Shaping a minibinder against a Colwellia PDZ protein

The starting design is a helical minibinder of 92 residues, modelled against a PDZ domain-containing protein from an unclassified Colwellia.

Target: MQYRKKLVILLFVLFSVNSFAGDKKIKIGVTWDYTASGFFSPEVDELIVNKVIANSPAEKAGLKVGDKVLSLEGCNIPGCPASKVKGYLKSDSGTELHLVIENNKGVVENLMITVG

Starting binder: SELEELKEEYREKIENFAEMVAEEIEESEEEDEELILMKEKFKIFKRHFEKFLNAKSEEEMEKELAELMKIDQILENILFARLNKEAFENNQ

Co-folded model of the target and the binder:
């Protein structure tokens, strides 16, 4: 009996997965869609989640693509200065960031991201 | 004077913005094309800010302010793009 079941499975893929364990933590793990108004000291009009990195602090906190930020550390959007938003998003590891968001169903949620 | 009062409306805002740009440049560890552009535009920005502060007429002040506003938009776009870039590049 002749069996042609020589399936060459390229195990190289499994090997590649193990090669990229990073030694730095992802701080938040979000890219933003952002609009602002004004010169020199602009105020943020909208801050919306564009991408969430898998296994990031943002994902663990429950942040989803399309979530609209209504408040960051008590700074309301629209209106929060862009400098404050940038500063909060660059917070040191261990900082607890309190967000109020509106999800894609219009439900307002309170989330907390612990910066990694 | 009345000219100096008009300058004061913008002085603190422009100074605070300039500090934010300078901090981003200082904190950057790698020199990429965005950082090179940001340094170049910030140098021009600082030159126009000096001229704005030293303006002797409302016309001269407004001319310099218009230049500062153009460069501000470029620098703001770079600053935000770098924030998003950091979200992807911390996975070493």

The binder's three helices gather around Phe40, in a target loop. Helix 1 also forms salt bridges with the target's helical Lys86 and Lys90, while helix 3 runs on to the target's strand residues Thr31, Trp32 and Tyr34. All structures and binding effects here are model predictions, and experiments might show otherwise. Each step alters the baseline, the best binder so far.

1. Glutamate 27 to lysine comes with glutamate 86 to tyrosine. Glu27 pairs with target Lys90, which binder Glu86 only grazes. The variant is predicted to bind on par with the baseline. Lys27 finds no steady partner, but Tyr86 rests against target Lys90, perhaps offsetting the lost salt bridge. Neither is kept.

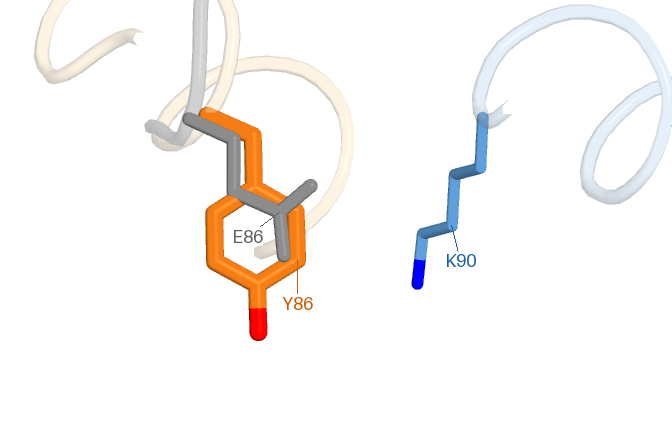
Glutamate 86 to tyrosine beside target Lys90, with the old side chain gray, the new orange and target residues blue. Throughout, dashed lines are the polar contacts of just the one model drawn; the text counts only contacts that most of the models share.

2. Phenylalanine 45 to glutamine changes a helix 2 contact with target Phe40. The predicted consequence for complex formation is a large loss. No reliable pose emerges, probably because a polar amide serves poorly in the greasy pocket around that ring. Phe45 stays.

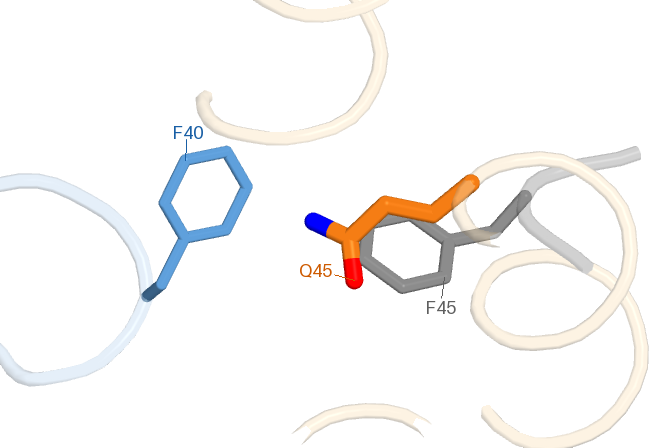
Phenylalanine 45 to glutamine near target Phe40, overlaid on the earlier pose.

3. Aspartate 72 to alanine alters a residue that touches target Phe39 and Phe40 and hydrogen-bonds to the latter's backbone. The computed effect on binding is unfavorable. Ala72 retains only the Phe40 packing, and binder Tyr10 and Gln73 also lose contacts. The hydrogen bond likely steadies the target loop, and Asp72 stays.

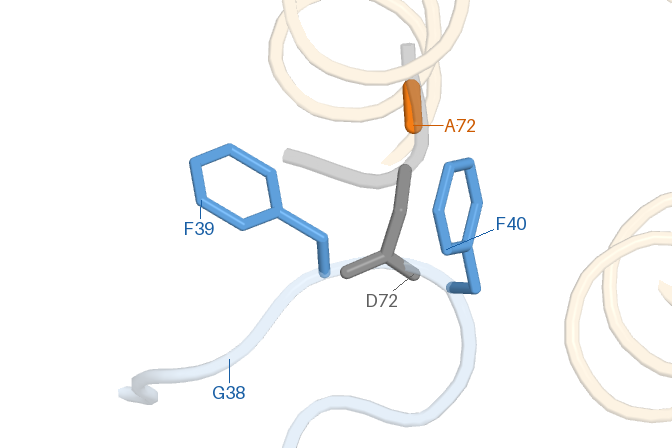
Aspartate 72 to alanine beside target Gly38, Phe39 and Phe40.

4. Glutamate 24 to proline, phenylalanine 80 to tyrosine and leucine 83 to alanine arrive together. The old residues respectively meet target Lys86 and Lys90, Tyr34, and Leu89 and Lys90. The modelled verdict is much worsened binding, without a dependable pose. Proline may disrupt helix 1 and alanine may leave a gap, but blame cannot be apportioned. All are dropped.

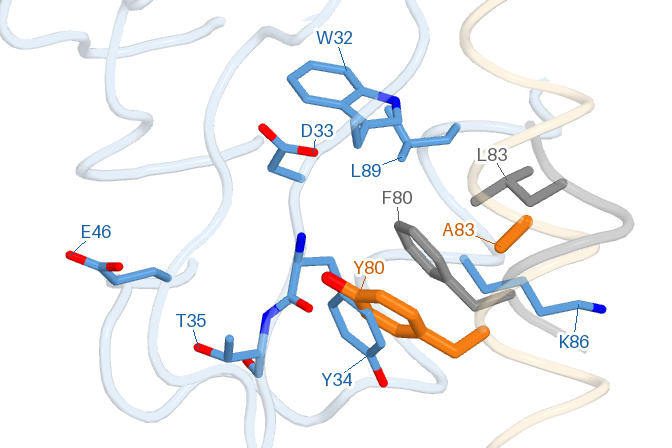
Phenylalanine 80 to tyrosine and leucine 83 to alanine near target Trp32, Tyr34, Lys86 and Leu89, overlaid on the earlier pose.

5. Glutamate 76 to lysine accompanies leucine 83 to phenylalanine. Glu76 lies against target Pro42, and Leu83 against target Leu89 and Lys90. Compared with the baseline, the predicted outcome is a loss. Lys76 bonds to the target's Gly38 backbone and Phe83 reaches target Trp32, Tyr34 and Lys86, while binder Glu24 loses target Lys90. The contacts do not clearly explain the decline, and both are discarded.

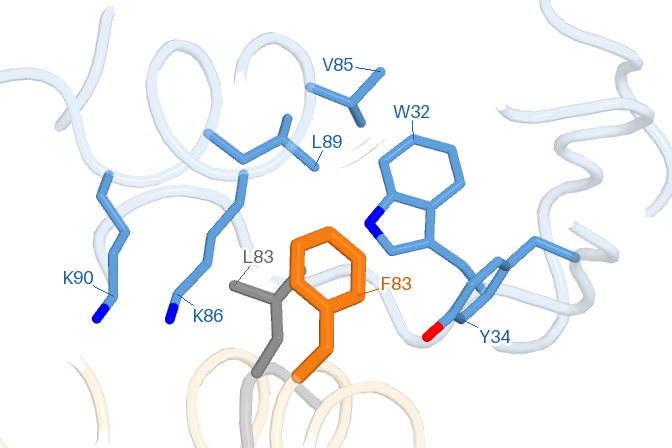
Leucine 83 to phenylalanine among target Trp32, Tyr34, Lys86 and Leu89.

6. Lysine 13 to asparagine joins phenylalanine 88 to glutamine. Lys13 touches target Ser41, and Phe88 covers target Thr31 and Ile53. Predicted binding stays put. Asn13 hydrogen-bonds to that serine while Gln88 merely brushes the threonine, so either the effects cancel or both are small. The baseline stands.

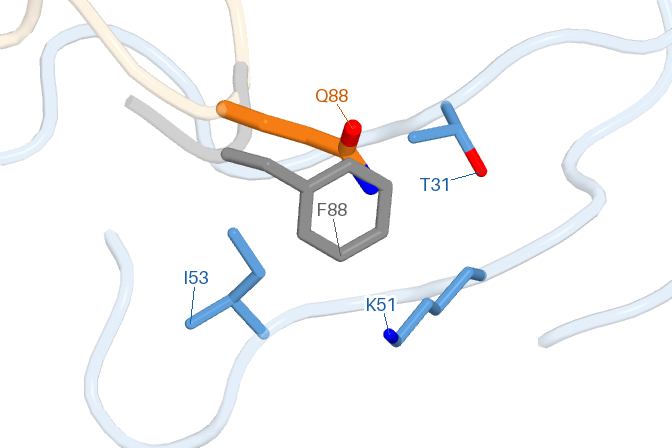
Phenylalanine 88 to glutamine near target Thr31, Lys51 and Ile53.

7. Leucine 83 to phenylalanine returns, now with glutamine 92 to methionine. Leu83 contacts target Leu89 and Lys90, whereas Gln92 has no regular partner. The variant is predicted to be a poorer binder, and its placement is uncertain. Phe83 is shared with step 5, suggesting that the ring fits badly, though it is never tested alone. Neither is kept.

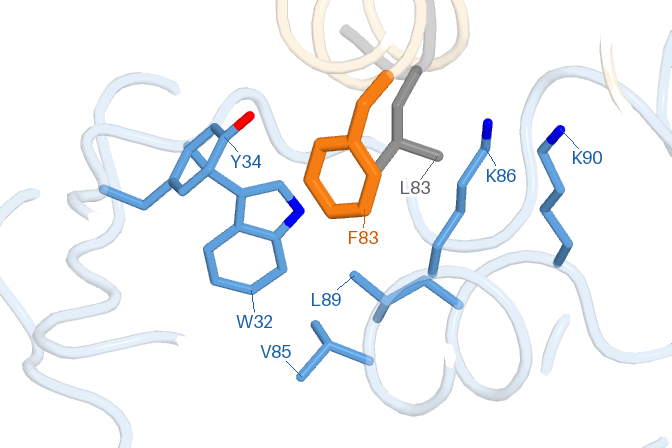
Leucine 83 to phenylalanine near target Trp32, Tyr34, Leu89 and Lys90.

8. Glutamine 73 to arginine lengthens a side chain resting on target Phe39. For complex formation, the model predicts essentially no difference. Arg73 keeps that contact, the pose shifts, and binder Glu24 loses its bridge to target Lys86. The added charge apparently offers little here, so the baseline remains.

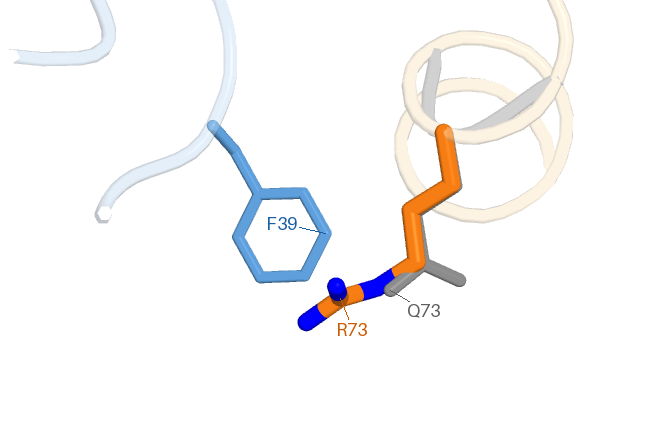
Glutamine 73 to arginine beside target Phe39, with the old binder overlaid on the new pose.

9. Methionine 20 to tryptophan comes with leucine 79 to methionine. Met20 touches target Ser83, and Leu79 scarcely reaches target Lys86. The predicted effect on binding is favorable. Trp20 spans target Pro42, Ala82 and Ser83, and position 79 gains a backbone hydrogen bond to target Lys86. The broad indole plausibly fills space between the target's loop and helix, although credit is shared. Both enter the baseline.

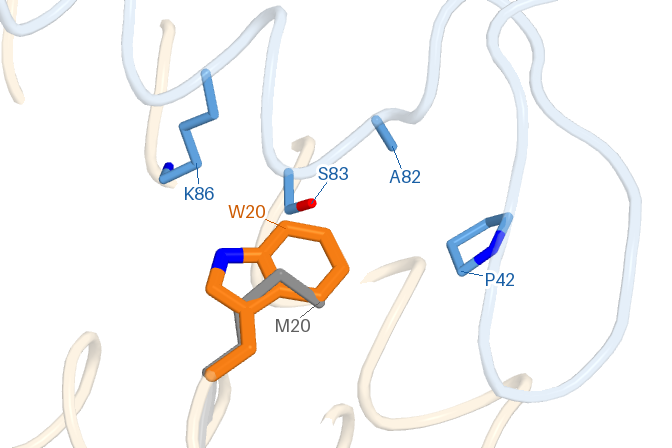
Methionine 20 to tryptophan near target Pro42, Ala82, Ser83 and Lys86, with the old binder overlaid on the new pose.

10. Glutamate 24 to alanine is paired with asparagine 84 to valine. Glu24 bridges target Lys86 and Lys90, while Asn84 touches target Thr31 and bonds to the target's Trp32 backbone. The computed verdict is sharply worsened binding, with no convincing pose. Neither new side chain can make those polar links, so either could be responsible. Both are dropped.

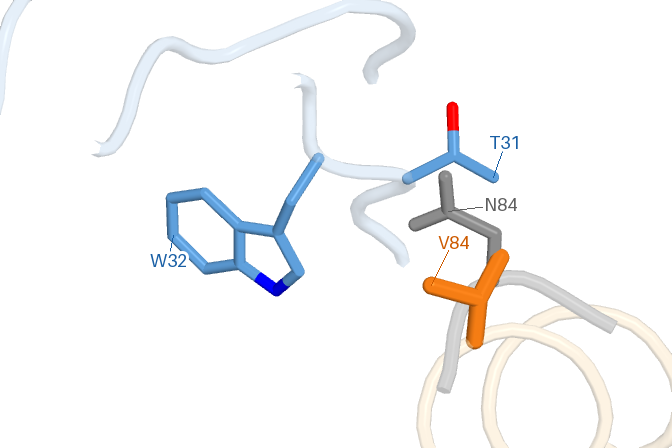
Asparagine 84 to valine beside target Thr31 and Trp32.

11. Alanine 87 to threonine enlarges a residue that only skims target Val30 and Ile53. Against the baseline, the predicted outcome is a gain. The pose shifts, and Thr87 hydrogen-bonds with the target's Gly29 and Val30 backbone and with Trp32, while touching target Leu89. Its hydroxyl and methyl likely suit a strand edge with a greasy neighbor. Thr87 is carried forward.

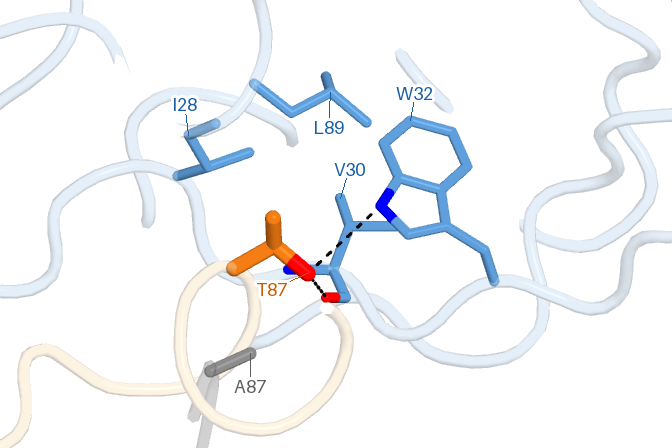
Alanine 87 to threonine among target Ile28, Val30, Trp32 and Leu89.

12. Methionine 69 to glutamate accompanies glutamate 76 to leucine. Met69 lies on target Phe39 and Phe40, and Glu76 on target Pro42. Predicted binding goes up. Both positions keep those partners, and binder Asn77 gains a hydrogen bond to target Tyr34. Leucine may suit the nonpolar proline better than a carboxylate does, but its contribution is not isolated. Both are retained.

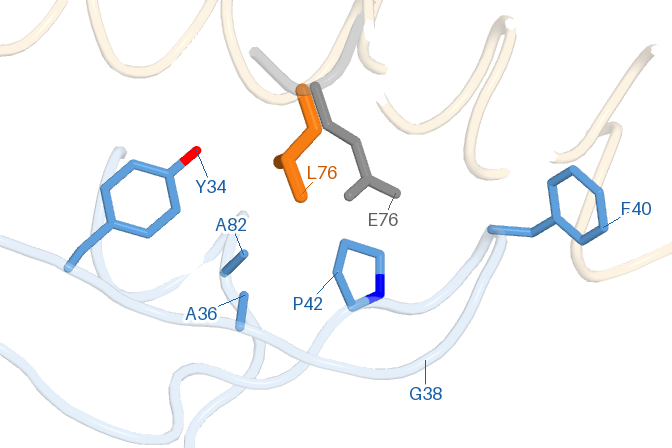
Glutamate 76 to leucine near target Tyr34, Phe40, Pro42 and Ala82.

13. Serine 28 to alanine, glutamine 73 to arginine and phenylalanine 88 to glutamate come together. Ser28 has no steady target contact, Gln73 touches target Phe39, and Phe88 meets target Val30, Thr31, Lys51 and Ile53. The variant is predicted to be a better binder. Ala28 remains uninvolved, Arg73 bonds to the target backbone at Ala36 and Gly38, and Glu88 pairs with target Lys51. These polar links may explain the gain, though arginine alone was neutral in the earlier setting of step 8. All three are kept.

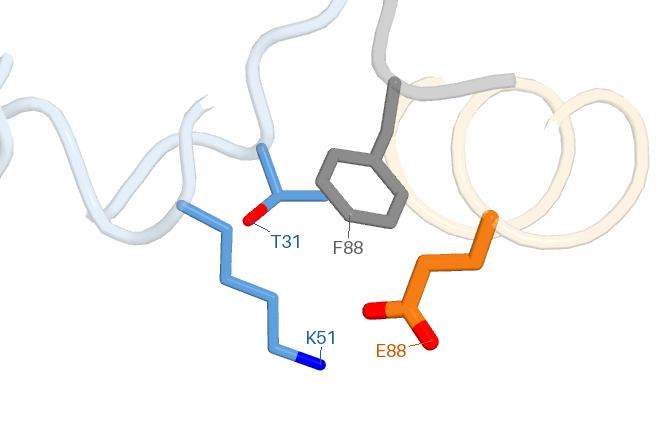
Phenylalanine 88 to glutamate beside target Thr31 and Lys51, with the old binder overlaid on the new pose.

14. The replacements are leucine 65 to phenylalanine, glutamate 69 to asparagine and asparagine 84 to aspartate. Leu65 and Glu69 flank target Phe40, and Asn84 bonds to the target's Trp32 backbone. The predicted consequence is a large loss. Phe65 still touches target Phe40, but Asn69 does not, Asp84 loses the backbone bond, and binder Glu88 parts from target Lys51. Like valine in step 10, aspartate lacks asparagine's hydrogen-bond donor, a possible common cause. None is kept.

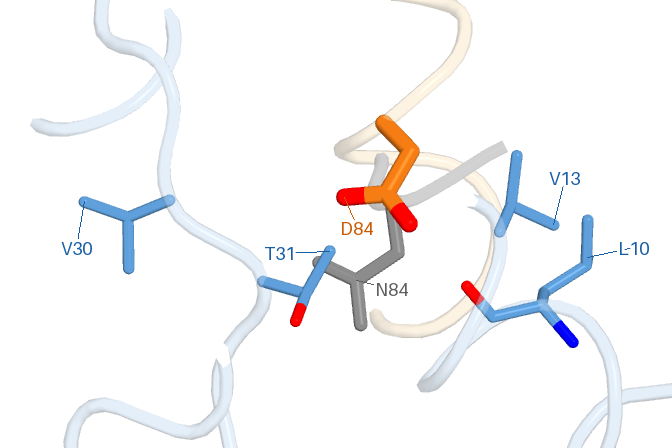
Asparagine 84 to aspartate near target Val30 and Thr31, with the old binder overlaid on the new pose.

15. Phenylalanine 17 to leucine shrinks a residue touching target Phe40 and Pro42. The modelled effect on binding is unfavorable. Leu17 reaches only the phenylalanine, suggesting that the larger ring is needed to span both. Phe17 stays.

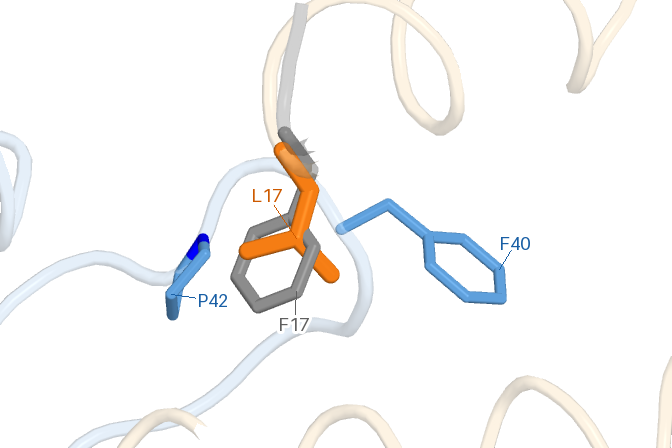
Phenylalanine 17 to leucine beside target Phe40 and Pro42.

16. Leucine 76 to alanine comes with glutamate 86 to glutamine. Leu76 contacts target Tyr34 and Pro42, and binder Glu86 now pairs with target Lys90. The predicted verdict is greatly worsened binding. Ala76 hardly reaches the proline, Gln86 has no steady partner, and binder Asn77 loses its bond to target Tyr34. Lost bulk, lost charge or both may be responsible. Neither is kept.

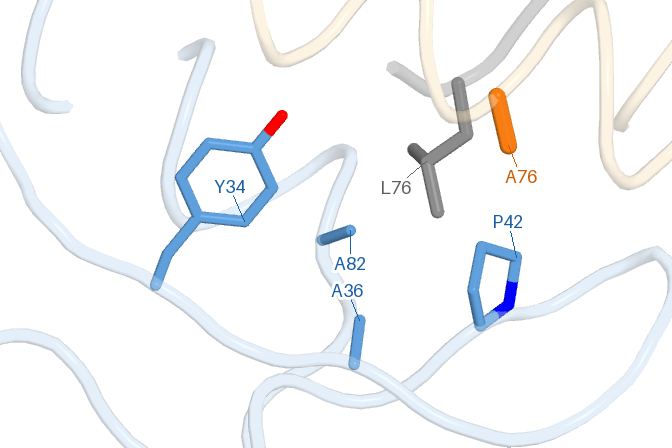
Leucine 76 to alanine near target Tyr34, Ala36, Pro42 and Ala82.

The best design is the one from step 13, with a confidently modelled interface and far better predicted binding than the start.

Final binder: SELEELKEEYREKIENFAEWVAEEIEEAEEEDEELILMKEKFKIFKRHFEKFLNAKSEEEMEKELAELEKIDRILLNIMFARLNKETEENNQ

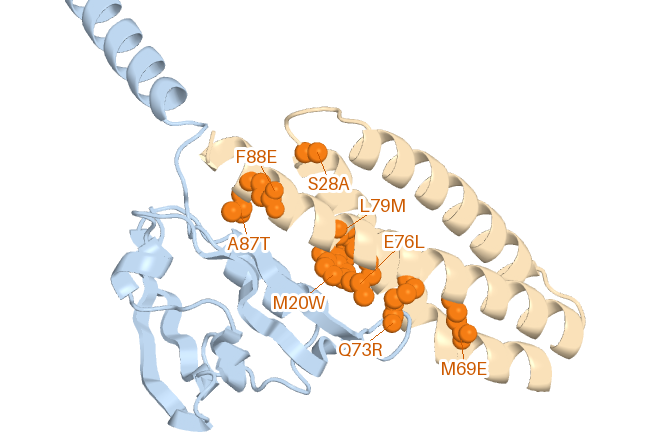
The final complex, with the target pale blue, the binder pale orange and side chains that differ from the start as orange spheres.

The predictions favor a hydrophobic pocket around target Phe40 and Pro42, including binder Phe17 and Phe45, with Asp72 bonding to the loop backbone. They also favor a small polar side chain, Thr87, at the target's Val30 strand edge. These preferences rest on single replacements.

Combined replacements give weaker support for broad or greasy side chains at binder Trp20, Leu76 and Leu83, for Asn84 against the target's Trp32 backbone, and for binder Glu24, Glu86 and Glu88 facing target Lys86, Lys90 and Lys51 respectively. The predictions argue against making the pocket's rings smaller or polar, stripping away its backbone hydrogen bond and, more tentatively, shrinking Leu76, replacing Asn84 or placing phenylalanine at binder position 83.